Scientist: The target is the chemotaxis protein CheW from Methanosarcinaceae, possibly just one domain of it: MEDVSISGNGPTDELLQMVVFQLGGEEFGVEIMKVQEIIRMPEITQIPQSPEFVEGVINLRGRIIVVINLDKRFNLTSKEIDSNSRIIVVEIGENVVGMIVDSVNEVLRIPKSSVDPAPELVTSTISREYITGVGKIDDRLLILLDLAKVMNKKEVAEIANLA

The starting design is a 67-residue minibinder: RRRFYSPAEAAALRAADEFLRHMESGGTSFNLTPYLHDDDNATLRAIIRAARMPAGERREYRDLFDQ

Predicted structure:
């Protein structure tokens, strides 16, 4: 007879600290250690011949940052940019990229052990390759982005050749 | 020479300090929406920088504004 008092769950789980944002009616998260800034929408300079998901470039205090539209990257219905829209400036490998999101909500801490594989309903809409998993907080699900997959080395090189 | 903070700088410092106190007290969620209106993004930048700091490094953050 097993002892019901024995627990296999240790309290030593590391915490993920995430920036939570809205995109296409869903909540997403990215690790805050990869986030440099969250900025209001500036004027974006379009790059001729760029892929559709590339919105253009911005000048952030003397740095030229490529800005991508995550709605278009994920083939979601595009929302018109409005006063709630933000650019999350993130580190992707050795590169810095701006991501347009519908709104930014909060900084959230969750245990790494609470991250589950994305349900089929989620992956039927957004390609599984862009998703690390889903986190659960109260009655909400947070889709965790794999930033390394959102924009790969080949895409970065192609965009750099256009600049 | 002692610096005086502009109202925006003071607000950024208060928000970053509030964030750190909240999280150090065991908070799991910190609402960003009150801070999204800044023209120069200083408050959000301060919060993000504070969130990335190693524990116990608050003094270095305040020194940034005390230039």
């Amino acid at each position: 007879m097993e002892d019901v008092s024995i627990s296999g769950n240790g309290p030593t789980d590391e915490l993920l600290q995430m920036v939570v944002f809205q995109l296409g009616g869903e909540e997403f998260g990215v690790e805050i250690m990869k986030v440099q800034e969250i900025i209001r929408m500036p004027e974006i300079t379009q790059i001729p011949q760029s892929p559709e998901f590339v919105e253009g470039v911005i000048n952030l205090r003397g740095r030229i940052i490529v800005v991508i539209n995550l709605d278009k990257r994920f083939n979601l219905t595009s929302k018109e940019i409005d006063s709630n829209s933000r650019i999350i400036v993130v580190e992707i490998g050795e590169n810095v990229v701006g991501m347009i999101v519908d709104s930014v909500n909060e900084v959230l801490r969750i245990p790494k052990s609470s991250v589950d594989p994305a349900p089929e309903l989620v992956t039927s809409t957004i390609s599984r390759e862009y998703i690390t998993g889903v986190g659960k907080i109260d009655d909400r699900l947070l889709i965790l982005l794999d930033l390394a997959k959102v924009m790969n080395k080949k895409e970065v090189a192609e965009i750099a050749n256009l600049a | 020479r002692r610096r005086f903070y502009s109202p925006a700088e003071a607000a950024a410092l208060r928000a970053a300090d509030e964030f750190l106190r909240h999280m150090e007290s065991g908070g799991t969620s910190f609402n960003l929406t009150p801070y999204l209106h800044d023209d120069d993004n200083a408050t959000l930048r301060a919060i993000i920088r504070a969130a990335r700091m190693p524990a116990g490094e608050r003094r270095e953050y305040r020194d940034l504004f005390d230039q």

Where does it sit?

Colleague: All structures and binding effects here are computed predictions, not laboratory measurements. The binder runs along a target strand, its Thr28, Phe30 and Leu32 making backbone hydrogen bonds with the target's Arg109, Val107 and Asn105. Phe19 and Met23, on the binder's first helix, rest against that strand. A binder loop passes the target's Arg86 and Arg40, and the second helix covers the target's stretch from Ile32 to Ile39.

Scientist: Call the best design so far the parent. How does a candidate with Phe19Tyr, Ser29Ala and Leu32Arg compare?

Colleague: It ranks far lower, with no reliable pose. In the parent, Phe19 and Leu32 both touch the target's Val107, and Ser29 hydrogen-bonds to its Glu106. Putting a hydroxyl and a charge beside valine may be costly, as may losing that bond.

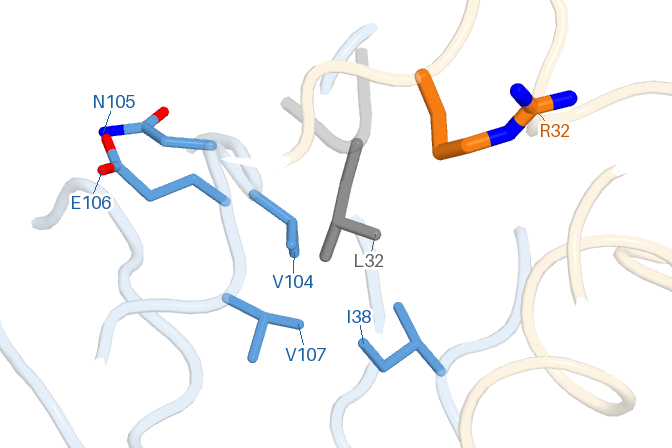
Leu32Arg on the parent's pose near the target's Asn105 to Val107, with the old side chain gray, the new one orange and target residues blue. The close-ups each come from a single predicted structure, whose polar contacts are dashed; the discussion ignores those that don't recur across predictions.

Scientist: What about Thr33Met, Asn41Tyr and Arg52Leu?

Colleague: The modelled interface deteriorates sharply, leaving the binder's placement uncertain. Leucine cannot reproduce Arg52's hydrogen bond to the target's Val35 backbone or its salt bridge with Glu91. Bulkier side chains at binder loop positions 33 and 41 could also contribute.

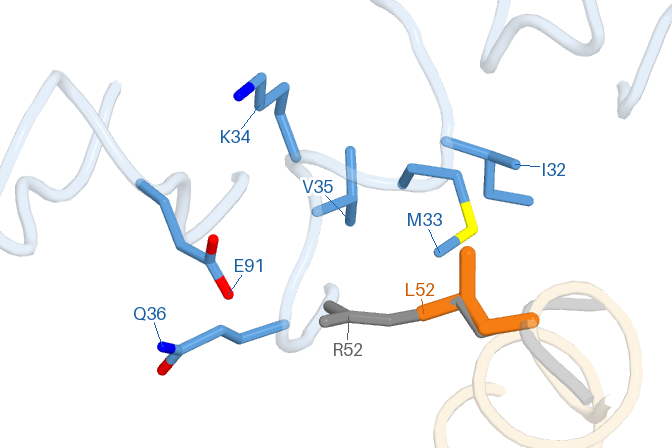
Arg52Leu on the parent's pose, near the target's Met33, Val35 and Glu91.

Scientist: And Phe19Glu, Phe30Leu and Leu32Phe?

Colleague: That combination is predicted to diminish binding greatly, and no dependable pose emerges. All three original residues meet the target's Val107, Phe30 through its backbone. Glutamate seems a poor partner for valine, but the three effects cannot be separated.

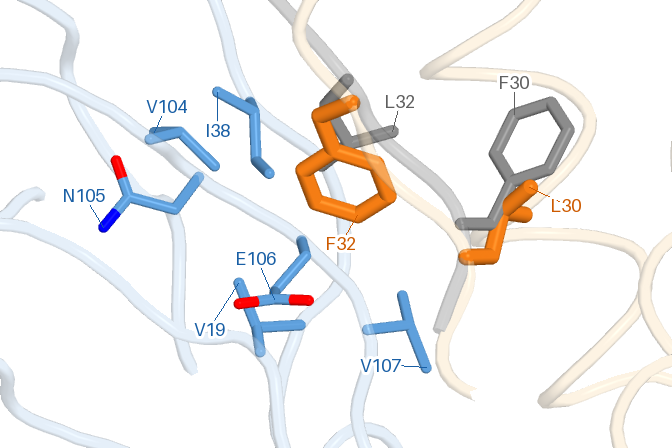
Leu32Phe and Phe30Leu, with the target's Val19, Ile38 and Val104 to Val107.

Scientist: How do Thr28Tyr, Asn31Thr and Leu32Val fare?

Colleague: They rank much lower, without a trustworthy pose. The binder's Thr28 bonds through its backbone and Asn31 only grazes the target. Leu32 lies against the target's Asn105, Glu106 and Val107, so the shorter valine may leave a gap.

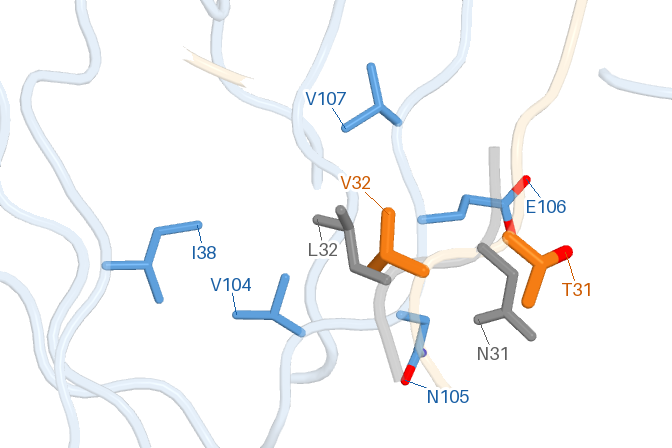
Leu32Val and Asn31Thr beside the target's Val104 to Val107.

Scientist: What does Leu32Thr do alone?

Colleague: Predicted binding diminishes steeply, and the pose again becomes uncertain. This time one substitution is responsible. Threonine is smaller and more polar than leucine, which suggests that this part of the target strand needs a sizeable hydrophobic partner.

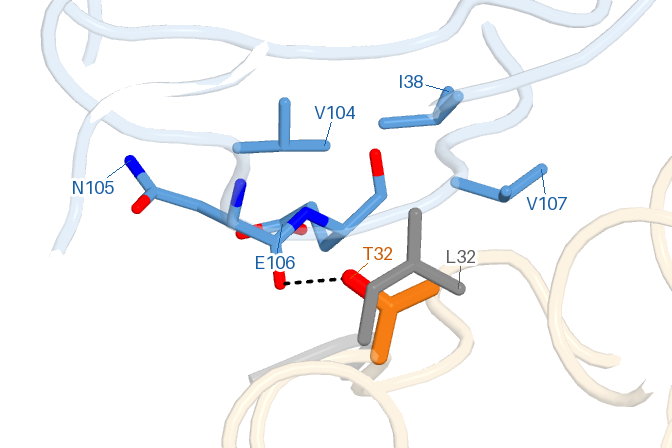
Leu32Thr with the target's Ile38 and Val104 to Val107.

Scientist: Suppose we take Leu36Ile, Asn41Leu and Ile48Val.

Colleague: The candidate ranks far lower. The binder's Ile36 keeps the backbone bond to the target's Arg86 and adds packing there. Leu41 still touches the target's Ile39 but loses the bond to Arg40's backbone. On the second helix, Ile48 covers the target's Ile32, Val35 and Ile38, whereas valine reaches only Val35. That thinner hydrophobic contact is a plausible cause.

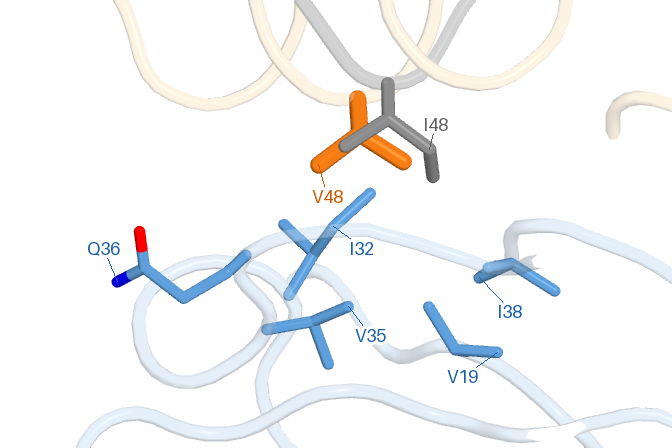
Ile48Val among the target's Ile32, Val35 and Ile38.

Scientist: What happens with Leu32Ile?

Colleague: It ranks about level, so the parent stays. Isoleucine keeps the backbone bond to the target's Asn105 and packs against Asn105 and Glu106, though no longer Val107. Elsewhere, the binder's Ile48 gains contact with the target's Gln36 and Glu37, while Asn41 loses its hydrogen bond. Isoleucine branches like threonine, so size and hydrophobicity probably matter more than branching.

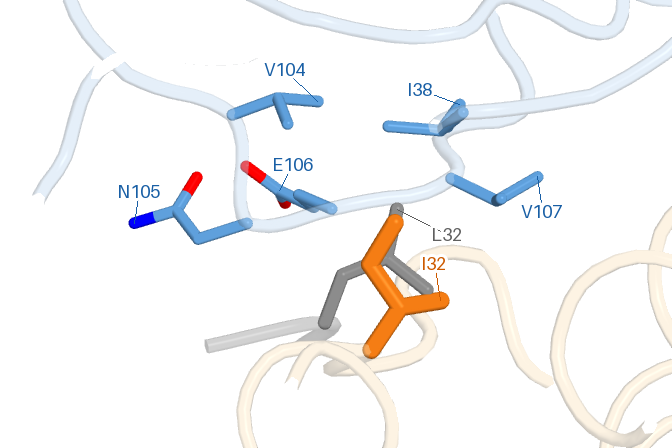
Leu32Ile alongside the target's Asn105, Glu106 and Val107.

Scientist: And Asn41Trp?

Colleague: The modelled interface deteriorates. Asparagine in this binder loop rests on the target's Ile39 and bonds to Arg40's backbone. Tryptophan does neither, merely brushing Glu37, Ile38 and Arg61, perhaps because its ring is too large to settle there.

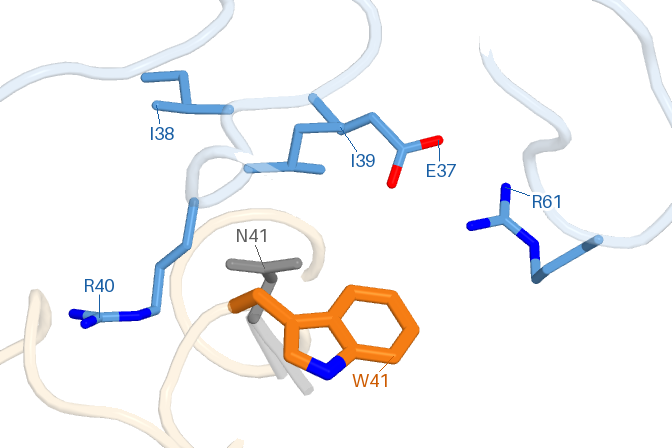
Asn41Trp near the target's Glu37 to Arg40 and Arg61.

Scientist: How about Arg52Gln?

Colleague: That is predicted to boost binding, and it becomes the parent. Glutamine on the second helix gives up the salt bridge with the target's Glu91, but keeps the Met33 packing and Val35 backbone bond, and adds a bond to the target's Ile32 backbone. Its amide seems well suited to exposed backbone groups. Meanwhile the binder's Ile48 picks up the target's Glu37, and Asn41's hydrogen bond disappears.

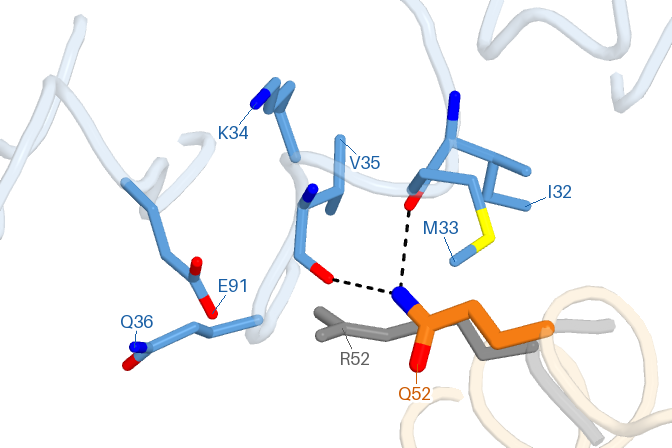
Arg52Gln with the target's Ile32, Met33, Val35 and Glu91.

Scientist: On that parent, what do Thr28Ala, Leu32Phe and Leu36Ile give?

Colleague: A much lower ranking. Ala28 and Phe32 keep their backbone bonds, but the ring packs against the target's Val104 to Glu106 and misses Val107, while Ile36 loses the bond to Arg86. Despite new contacts from the binder's Ser29 and Thr33, its Arg45 and Ile48 lose their salt bridge and packing, respectively, with the target's Glu37. The binder may be sitting differently.

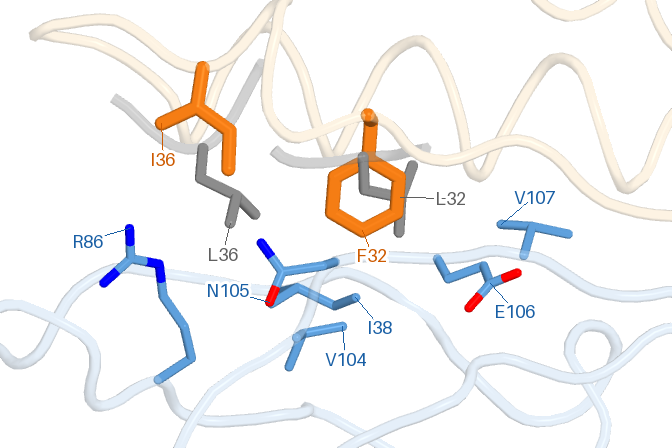
Leu32Phe and Leu36Ile, with the target's Arg86 and Val104 to Val107.

Scientist: What of Phe30Met, Asp39Glu and Asn41Gln?

Colleague: Together they are predicted to diminish binding. Met30 retains the backbone bond to the target's Val107, and Glu39, like the aspartate in this parent, hardly reaches Arg40. The visible loss is at binder position 41, where the longer glutamine no longer packs against the target's Ile39, though it may not be the only cause.

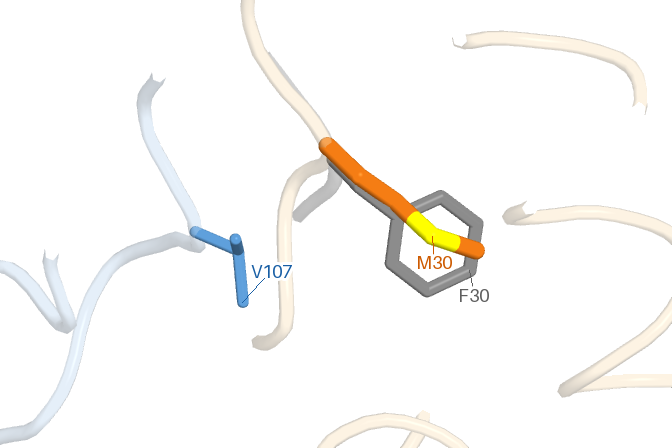
Phe30Met next to the target's Val107.

Scientist: Consider Phe19Glu, Asp38Pro and Ile48Val.

Colleague: The modelled interface deteriorates severely, with no convincing pose. The binder's Asp38 has little target contact, but Phe19 and Ile48 cover separate hydrophobic patches. Charging one and shortening the other could weaken both, and proline might distort the loop.

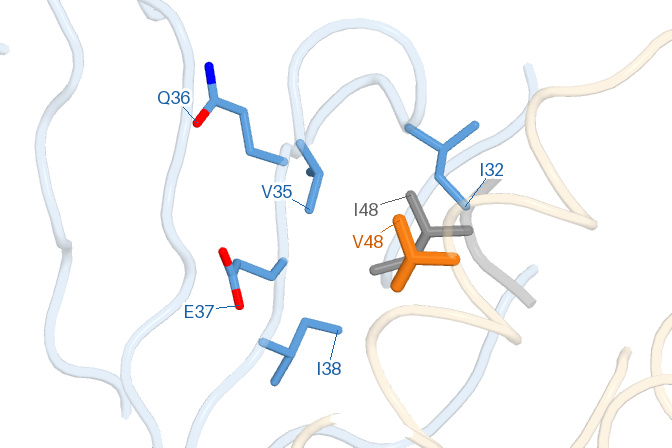
Ile48Val facing the target's Ile32 and Val35 to Ile38.

Scientist: And Asn31Val, Asn41Gly and Ala51Ser?

Colleague: This candidate ranks lower. Val31 remains peripheral, and Ser51 preserves alanine's backbone bond to the target's Gln17 and its packing on the target's Ile32. Gly41 has no side chain to lay on Ile39 and may loosen the binder's loop, a possible explanation.

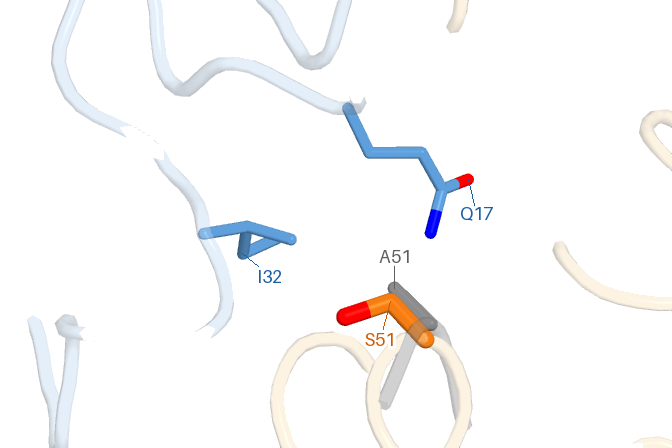
Ala51Ser beside the target's Gln17 and Ile32.

Scientist: What does Asp39Pro do?

Colleague: Predicted binding is essentially unchanged, and the parent is kept. Both residues only skim the target's Arg40, so in this parent the loop's negative charge appears dispensable.

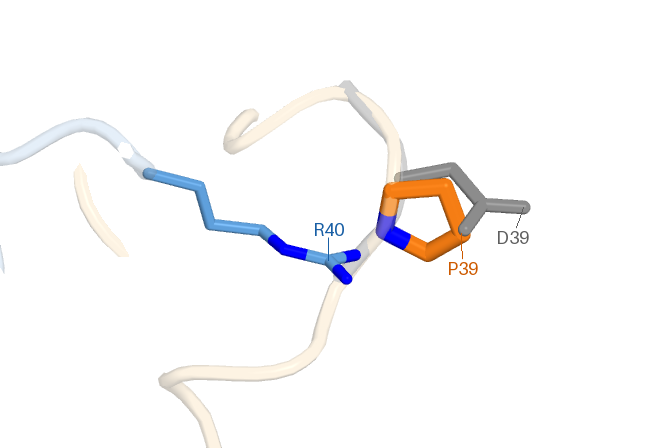
Asp39Pro near the target's Arg40.

Scientist: How do Phe30Leu, Leu32Asn and Ile48Trp compare?

Colleague: They rank far below the parent, and the binder cannot be placed reliably. Asparagine puts a small polar group against the target strand, as threonine does at position 32. Tryptophan may also overcrowd the space that Ile48 fills among the target's Ile32, Val35 and Ile38.

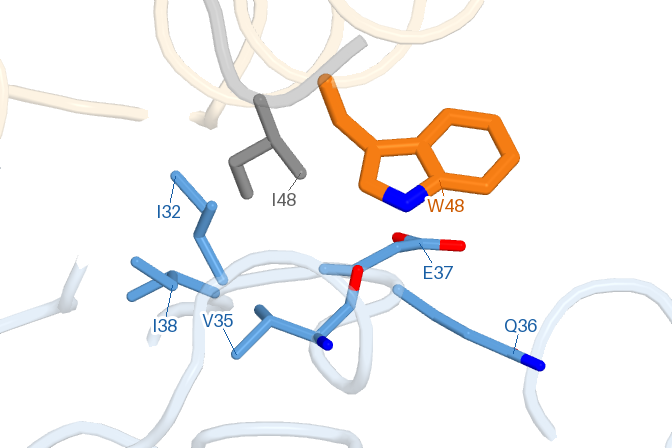
Ile48Trp on the parent's pose, near the target's Ile32, Val35 and Ile38.

Scientist: What about Leu36Ser, Gln52Arg and Glu57Phe?

Colleague: The modelled interface improves, and all three carry forward. Ser36 keeps the backbone bond to the target's Arg86 and adds another hydrogen bond, which its hydroxyl can accept. Arg52 restores the Glu91 salt bridge and bonds to the backbone of the target's Met33 and Val35. Position 57, on the third helix, makes no lasting target contact either way.

Elsewhere, the binder's Asp38 and Asn41 gain bonds to the target's Arg40, while Ile48 loses Glu37 and Ala51 loses Gln17. Since glutamine outranks arginine in the single substitution, Ser36 is a tempting explanation, but nothing isolates it.

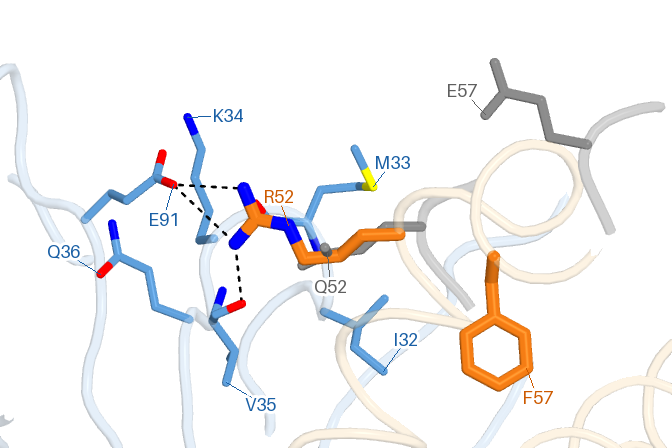
Gln52Arg and Glu57Phe, with the target's Met33, Val35 and Glu91.

Scientist: And Glu18Arg, Thr33Val and Phe65Leu?

Colleague: This candidate ranks higher and becomes the parent. Where Thr33 only grazes the target strand, valine packs against Asn105, perhaps helped by having a methyl in place of the hydroxyl. The binder's Asp38 loses its backbone bond to the target's Arg40. Helix positions 18 and 65 have no consistent target contact before or after, so contacts cannot explain any share they have.

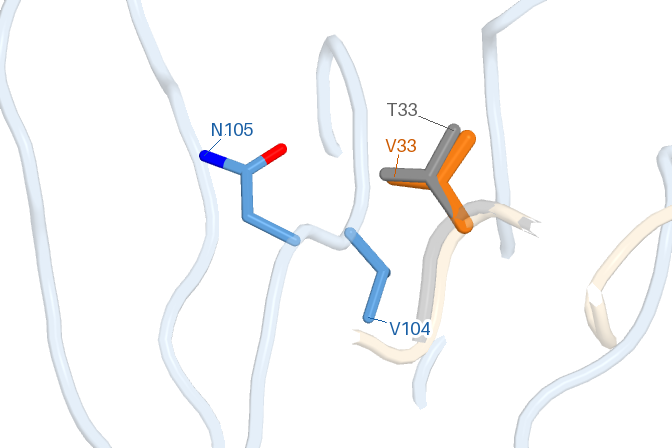
Thr33Val beside the target's Val104 and Asn105.

Scientist: What comes of Ser36Lys, Asp38Leu and Ala51Leu?

Colleague: They are predicted to diminish binding substantially. Lys36 loses both bonds to the target's Arg86, possibly through charge repulsion, and Leu38 loses aspartate's faint contact with Arg40. The binder's His37 and Asp39 also let go of Arg40. Leu51 reaches the target's Val107 as well as Ile32, but its bulk might push the loop away.

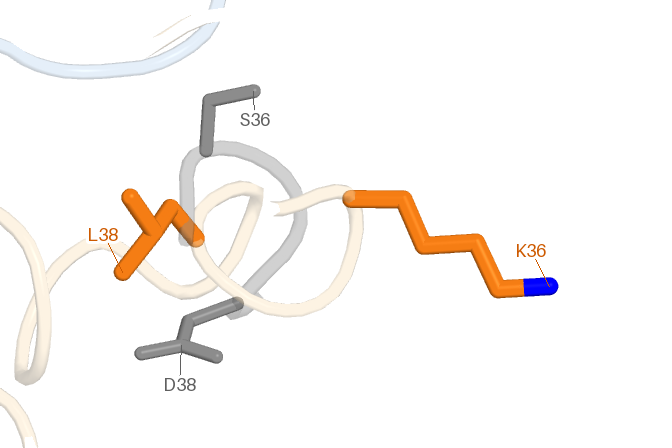
Ser36Lys and Asp38Leu, with the old binder laid onto the new pose and no target residue close enough to draw.

Scientist: Which design comes out best overall?

Colleague: The one carrying Glu18Arg, Thr33Val, Leu36Ser, Glu57Phe and Phe65Leu, with arginine back at position 52. It ranks far higher than the start, and its predicted interface is confident.

Its sequence is: RRRFYSPAEAAALRAADRFLRHMESGGTSFNLVPYSHDDDNATLRAIIRAARMPAGFRREYRDLLDQ

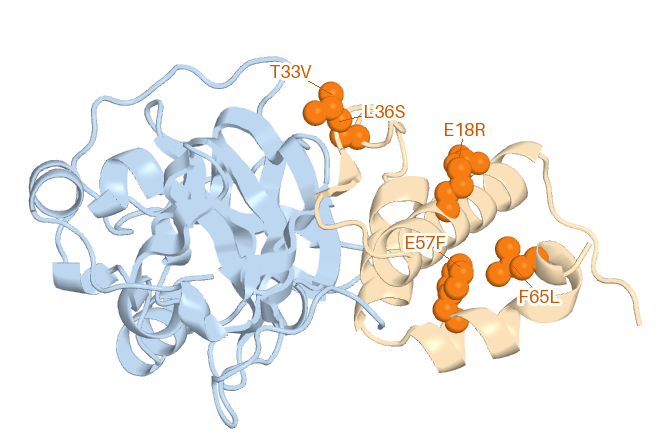
The final complex, with the target pale blue, the binder pale orange and side chains that differ from the start as orange spheres.

Scientist: So what does this target want from a binder?

Colleague: The predictions favor backbone pairing from binder positions 28, 30 and 32 to the target's Arg109, Val107 and Asn105, backed by hydrophobic side chains: Phe19, Met23 and leucine or isoleucine at 32. On the second helix, they favor Leu44 and Ile48 over the target's hydrophobic patch, Arg45 opposite Glu37, and glutamine or arginine at 52 to bond with exposed backbone.

In the loop, Asn41 suits the target's Ile39 better than anything else tried. Ser36 facing the target's Arg86 and Val33 against its Asn105 belong to the best design, though each arrives with other substitutions.

The clearest things to avoid are a small polar residue at 32 and a bulky ring at 41. On weaker evidence from combined substitutions, the predictions also disfavor charge at 19, shrinking or enlarging Ile48, lysine at 36 and bulk at 51.